Nanobody mutations against a helical face of RteC

The binder covers a helical face of the RteC protein from Prevotellaceae, where hydrophobic side chains from two stretches of the chain lie among polar and charged ones. The binder is a nanobody of 125 residues, and the target sequence may be a single domain of the protein. No experiments are involved: all structures and binding effects here are computed predictions.

Target sequence: MSNKRDLKRTINYICSDLFAECIAASLYSGEPDQENVKALLASILNIHTNYICRISHPEPGVEKKLYFKNLIKNFNKDVSEVIDQINAMQ

Starting nanobody: QVQLQESGGGLVQAGGSLRLSCAASGRTSSIYAMGWFRQAPGKEREFVAAIGLVGRYTKYVDSVKGRFTISRDNSKNTVYLEMNSLKPEDTAVYYCGAARSILIDEDELRGSAYWGQGTQVTVSS

Modelled complex:
Amino acid sequence: MSNKRDLKRTINYICSDLFAECIAASLYSGEPDQENVKALLASILNIHTNYICRISHPEPGVEKKLYFKNLIKNFNKDVSEVIDQINAMQ
Amino acid sequence: QVQLQESGGGLVQAGGSLRLSCAASGRTSSIYAMGWFRQAPGKEREFVAAIGLVGRYTKYVDSVKGRFTISRDNSKNTVYLEMNSLKPEDTAVYYCGAARSILIDEDELRGSAYWGQGTQVTVSS
Repeated sequence: MSNKRDLKRTINYICSDLFAECIAASLYSGEPDQENVKALLASILNIHTNYICRISHPEPGVEKKLYFKNLIKNFNKDVSEVIDQINAMQ
Repeated sequence: QVQLQESGGGLVQAGGSLRLSCAASGRTSSIYAMGWFRQAPGKEREFVAAIGLVGRYTKYVDSVKGRFTISRDNSKNTVYLEMNSLKPEDTAVYYCGAARSILIDEDELRGSAYWGQGTQVTVSS
């Protein structure tokens, strides 16, 4: 049961959790680089906005199955990079 | 290292039910999807069901929709497959897999580095 509503809801939860984790990591790291923290928070917001939009407004003329398959792969890649940066804050 | 242990297989009559479990242990702190594959003799391993880390995002192969339910208990690092209305064609070794995918990607799950040993499910007519 993979429909747009469930996918959007899941992405909302993931991005909200990443945002909170980024803030928590910055607060507990001692001397965080504030420019890096701001950039990472902005990246999370951009990921959230971009992927919700792409789900809501699929590219016309692109096969739907392939479109969402690639969207999922790209989301997983973008979030994995964010998780790595959050972990690097210590 | 993540270790996966399947359980709950067995012999059951057609129309019956089984509940499979897959317990994850070791370094389970990574975010990842988990799922079930099955393999009948002489056939390729087939995707059955998967669940994302959040637990609300699930996928099923069409032949099991409405009969199988995948669920997850993150406090126990365990994924369950509730199999109802079992048919002889469901007979297979069921394998649990895990991937570092946040959203379910069947190809990444199939290529997972972490697999269990498998549990036999036999459905008699």

Numbering runs sequentially along each chain and follows no antibody scheme. At the start, the binder's CDR2 lies against target T10, Y13 and I14, while CDR3 reaches across I14 to the helix bearing I72, N76 and I83. Every mutation is in the binder, and each trial is built on and compared with the reference, the best design up to that point.

Trial 1 combines V54H in CDR2 with S101V in CDR3. V54 packs against target Y13 and I14, and S101 grazes N76. The variant may well bind more tightly than the starting design, by prediction, and becomes the reference. H54 rests on target D17 and hydrogen bonds to E21, while V101 still only brushes N76. Elsewhere, binder D105 switches its salt bridge from K73 to K69, E108 gains a hydrogen bond to N76, and I102 trades its backbone bond to N76 for packing. Histidine plausibly suits the acidic patch, but this trial cannot divide the credit.

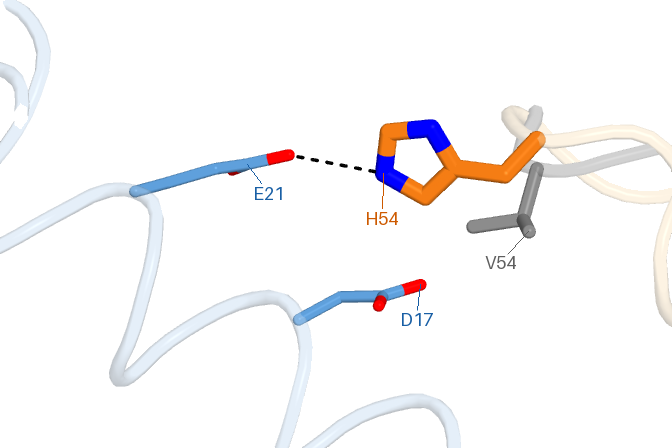
V54H beside target D17 and E21, with the old binder laid onto the new pose; in the close-ups, the old side chain is gray, the new one orange and target residues blue. Dashes in these pictures mark polar contacts in a single prediction; only those that persist from model to model count as bonds in the text.

Trial 2 makes I102V, shortening a CDR3 residue that touches target I14, N76, V79 and S80. In the model, the variant seems to bind about as strongly as the reference, which stays. V102 keeps I14 and V79, gives up packing on N76 and S80, and forms a backbone hydrogen bond to N76. These changes may roughly cancel.

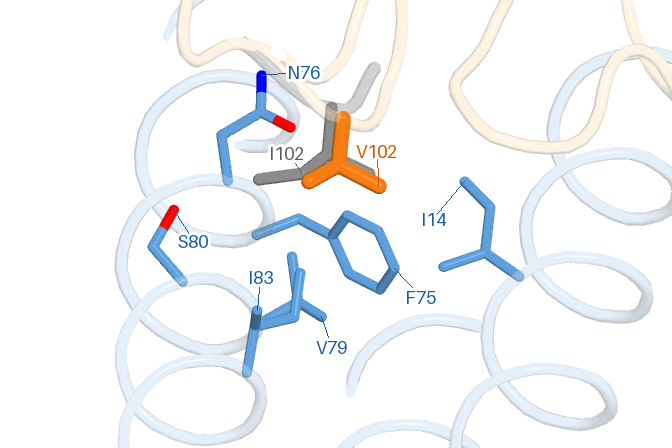
I102V among target I14, F75, N76, V79, S80 and I83.

Trial 3 makes L103H. This CDR3 leucine sits among target L7, T10, I11, I14, I72 and F75, its backbone bonded to N76. Predicted affinity falls far below that of the reference, and the mutation is dropped. No reliable pose emerges. A polar ring is probably a poor substitute for leucine in such a hydrophobic pocket.

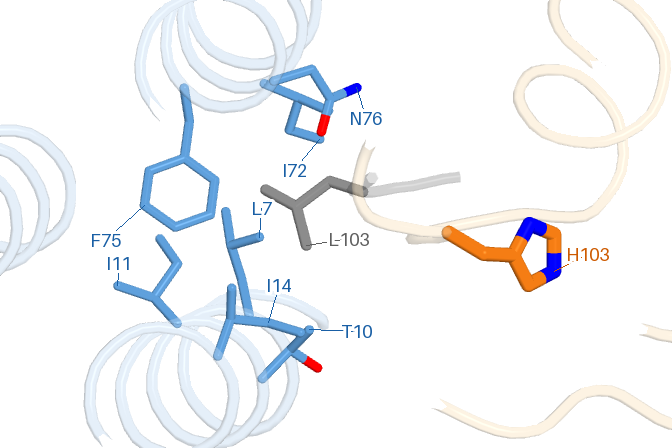
L103H with target L7, T10, I11, I14, I72, F75 and N76.

Trial 4 pairs Y57A with I102N. Y57, in CDR2, rests on target T10, and I102 on I14, N76, V79 and S80. The computed outcome is a less stable complex, so neither is kept. A57 hardly reaches T10, while N102 lies on I14 and V79 with a backbone bond to N76. Losing the aromatic ring or placing an amide on hydrophobic surface could each be responsible.

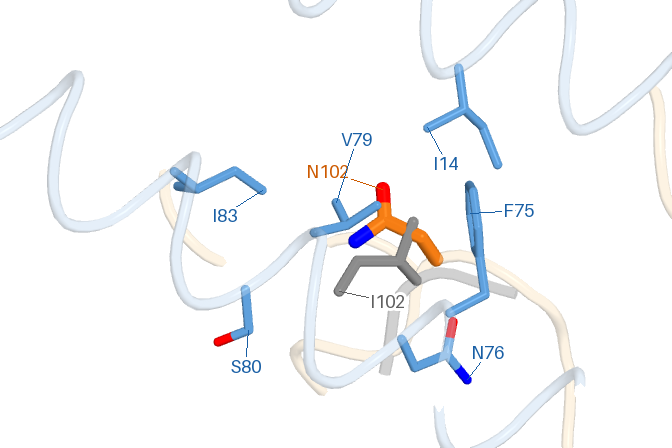
I102N among target I14, F75, N76, V79, S80 and I83.

Trial 5 makes H54R, replacing the histidine that touches target D17 and bonds to E21. What this does in the model is reduce binding, and H54 stays. R54 packs on D17 and forms a salt bridge with it, but the E21 bond is gone. The shape and reach of the side chain appear to matter more here than a complementary charge.

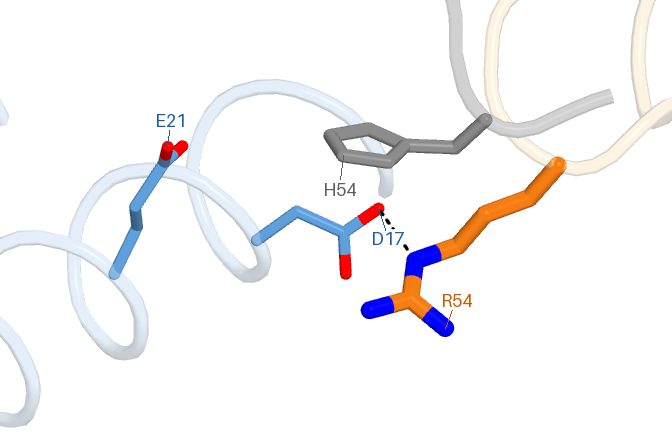
H54R beside target D17 and E21.

Trial 6 makes D105R in CDR3, where the aspartate pairs with target K69. On its own, this mutation is expected to leave the binder holding far less tightly than the reference, and it is discarded. The variant has no dependable pose. A likely cause is that it puts a positive charge near target K69 and K73.

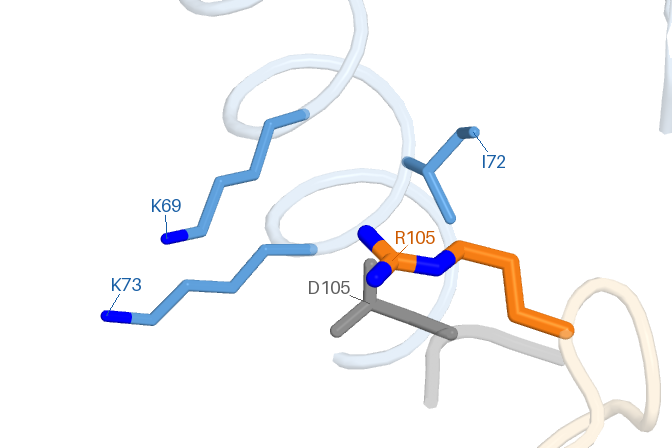
D105R near target K69, I72 and K73.

Trial 7 makes D105Q, replacing the same partner of K69. The variant appears to have about the same predicted binding strength as the reference, so D105 remains. Q105 hydrogen bonds to the backbone of K69 and packs on K69 and I72. Binder I102 also regains its backbone bond to N76, and E108 packs on N76. A neutral polar side chain can apparently make up for the salt bridge.

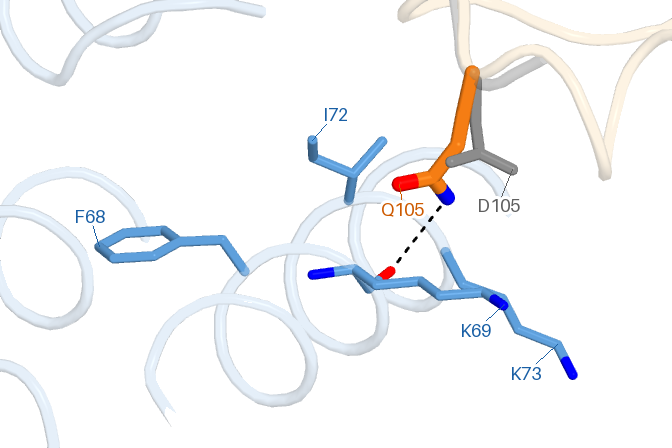
D105Q near target F68, K69, I72 and K73.

Trial 8 combines Y32H in CDR1 with R100Y in CDR3. Y32 lies on target I83, while R100 hydrogen bonds to S80 and forms a salt bridge with D84. Computed affinity drops sharply relative to the reference, and both are set aside. The model finds no convincing pose. Tyrosine cannot replace the charge pairing with D84, which may explain the loss, although Y32H could contribute too.

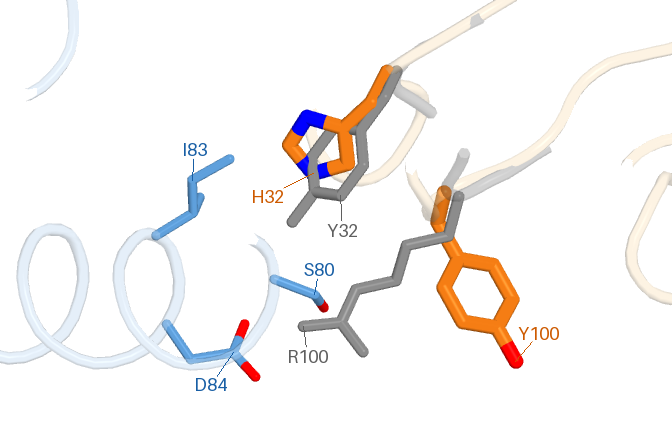
Y32H and R100Y near target S80, I83 and D84, with the variant laid onto the earlier design's pose.

Trial 9 combines L103W and E108R, both in CDR3. L103 occupies the pocket around target L7, I11 and F75, and E108 hydrogen bonds to N76. The predicted outcome is a greatly destabilized complex, and the reference stands. There is no trustworthy pose to inspect. Tryptophan may be too bulky for the pocket, and arginine may be repelled by nearby target lysines, but the effects cannot be separated.

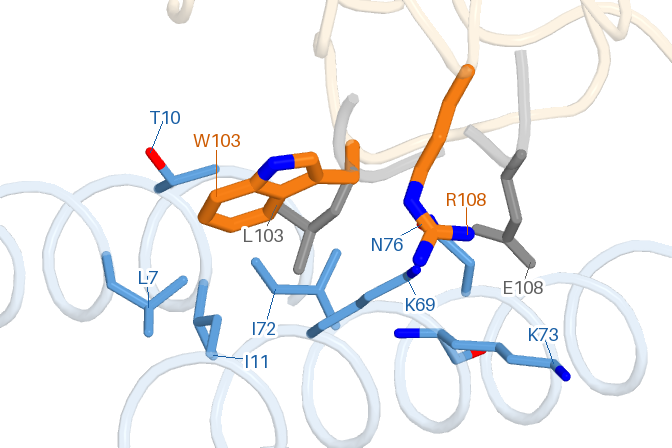
L103W and E108R with target L7, T10, I11, K69, I72, K73 and N76.

Trial 10 makes G55F at a CDR2 position with no consistent target contact. The modelled effect is to boost binding, and this variant becomes the reference. F55 spreads over target Y13, I14, D17, L18, V79 and I83. Binder H54 picks up I83 and I102 recovers its backbone bond to N76, while R56 leaves Y13. The ring probably helps by covering hydrophobic surface that glycine cannot reach.

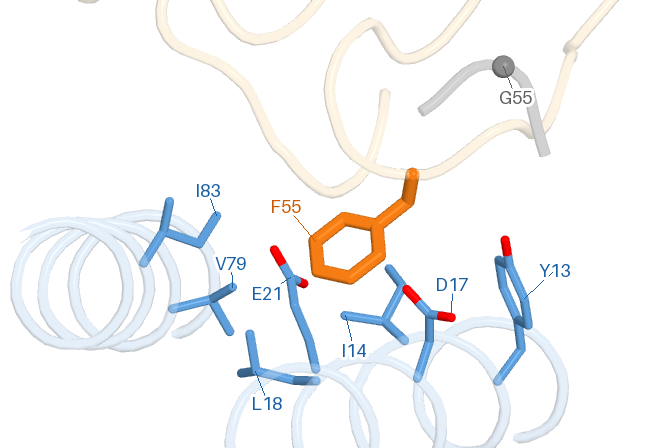
G55F with target Y13, I14, D17, L18, E21, V79 and I83, the old binder laid onto the new pose.

Trial 11 makes H54V, restoring the starting residue. H54 now bonds to target E21 and packs on E21 and I83. Taken alone, the reversion is predicted to bind far less tightly than the reference, so H54 is retained. V54 makes no lasting contact, F55 loses V79 and I83, and I102 stops packing on N76. This isolates the value of histidine in the current design, where it may both engage E21 and help seat F55.

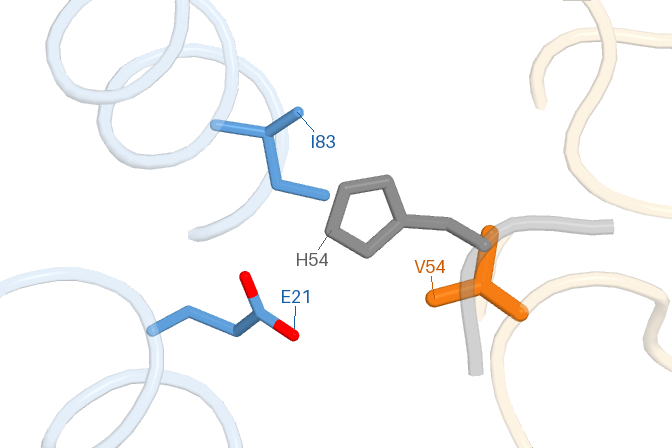
H54V near target E21 and I83.

Trial 12 makes I102V again, now with F55 present. I102 touches target I14, N76 and V79 and has a backbone bond to N76. The variant seems to bind far more strongly in the model and becomes the reference. V102 keeps that bond and packs on I14, V79 and I83. F55 withdraws from V79 and I83, and target I72 passes from binder L103 to D105. The contacts do not readily explain so large a gain. Since the mutation was neutral in trial 2, valine may fit better specifically when F55 shares the same patch.

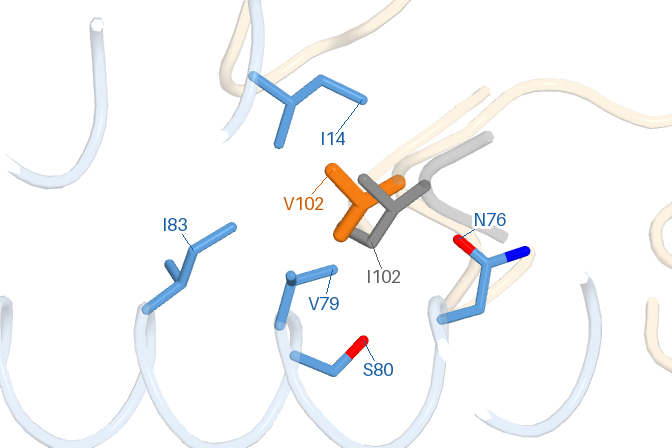
I102V among target I14, N76, V79, S80 and I83.

Trial 13 makes D105G. In the current reference, D105 rests on target I72 and has no salt bridge. Predicted affinity is greatly decreased, and the aspartate is kept. The variant cannot be placed with confidence. Losing the I72 contact seems too little to account for this, so glycine may also loosen the CDR3 loop.

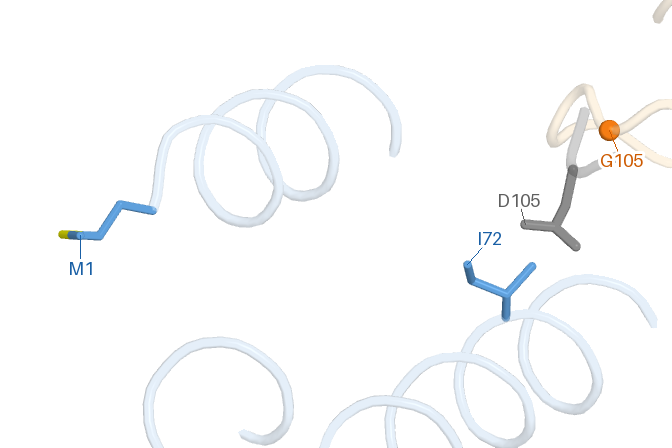
D105G with target M1 and I72.

Trial 14 makes R100Q, changing the residue that packs on target S80 and pairs with D84. The outcome is a much less stable modelled complex, and R100 stays. Q100 only skims S80. Binder Y32 loses its packing on S80 and its hydrogen bond to D84, and H54 stops packing on E21, although L103 regains I72. The arginine's salt bridge probably steadies this whole side of the interface, which also fits trial 8.

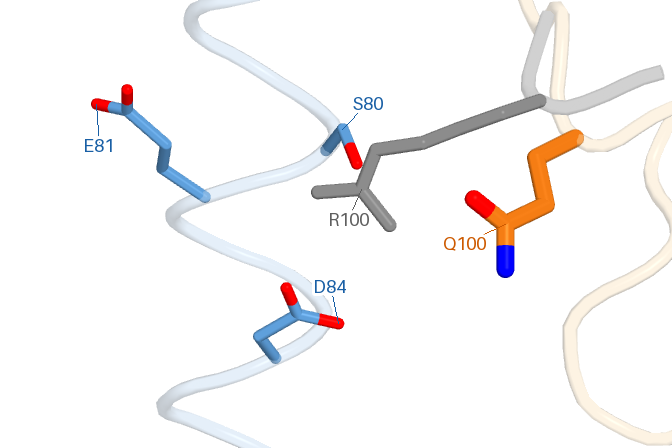
R100Q near target S80, E81 and D84.

Trial 15 makes L103D. The leucine contacts target L7, T10, I11, I14 and F75, with its backbone bonded to N76. The computed effect is to reduce binding severely, and the mutation is rejected. No credible pose is found. Burying a carboxylate among hydrophobic side chains is costly, and this pocket likely disfavors it as it does histidine.

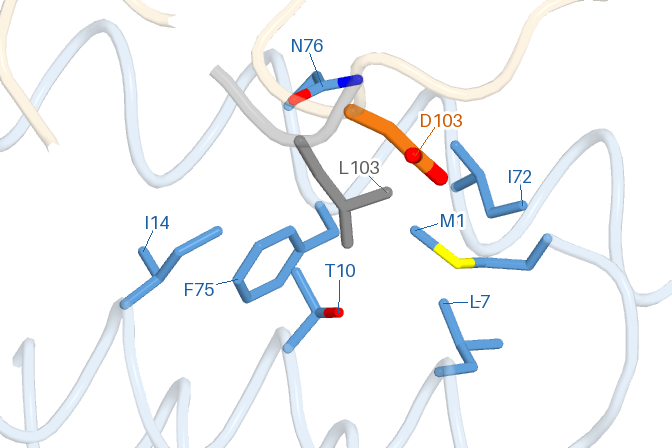
L103D with target M1, L7, T10, I14, I72, F75 and N76, the variant laid onto the earlier design's pose.

Trial 16 makes D105I, at the residue lying against target I72. By prediction, this variant may well bind far less tightly than the reference, which is unchanged. Its pose is unresolved, even though isoleucine might seem a natural partner for I72. Together with the arginine, glutamine and glycine results, this suggests that the position needs a polar side chain without positive charge, perhaps partly to maintain the loop's shape.

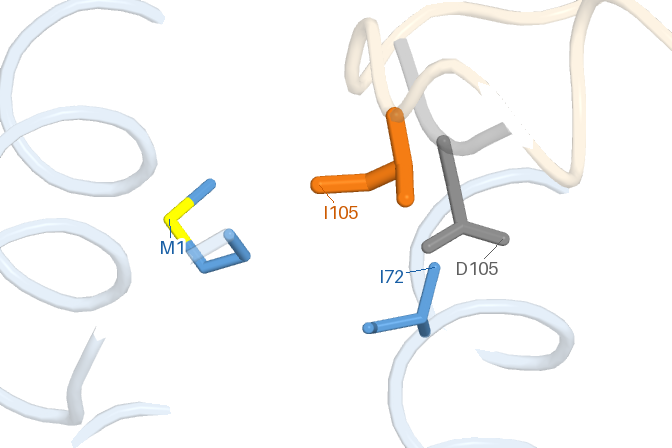
D105I with target M1 and I72.

Trial 17 makes V101L, enlarging a CDR3 residue that only brushes target N76. The variant seems to have weaker predicted binding than the reference, so V101 remains. L101 packs more fully against N76, and the contacts therefore do not explain the decline. The longer side chain may disturb the neighboring loop residues.

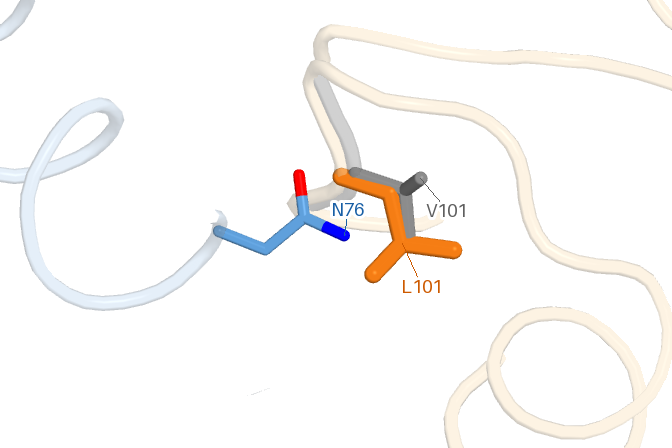
V101L beside target N76.

The best design overall is the one from trial 12, carrying V54H, G55F, S101V and I102V. It is predicted to bind far better than the starting nanobody, and its interface is modelled with confidence.

Final nanobody: QVQLQESGGGLVQAGGSLRLSCAASGRTSSIYAMGWFRQAPGKEREFVAAIGLHFRYTKYVDSVKGRFTISRDNSKNTVYLEMNSLKPEDTAVYYCGAARVVLIDEDELRGSAYWGQGTQVTVSS

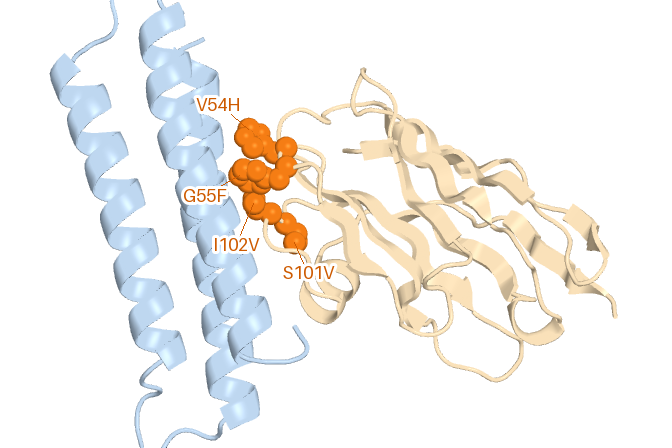
The whole final complex, with the target pale blue, the binder pale orange and the side chains that differ from the start as orange spheres.

The predictions favor a hydrophobic center on this target, held between polar contacts. Binder L103 fills the pocket formed by target L7, T10, I11, I14 and F75, and F55 covers Y13, I14, D17 and L18. Alongside that ring, the compact V102 is preferred to isoleucine on I14, V79 and I83. The backbones of binder residues 102 and 103 both hydrogen bond to target N76.

Around this center, the models favor histidine at binder position 54 for target E21, arginine at 100 for D84, and aspartate at 105, where glutamine is comparable in an earlier reference. Binder Y32, Y57 and E108 also touch the target, but each is changed only alongside another mutation, so their individual importance is uncertain. The computed results argue against polar or charged residues at 103, and possibly very bulky ones; against removing the charge at 100; against arginine or valine at 54; against arginine, glycine or isoleucine at 105; and against enlarging V101 to leucine.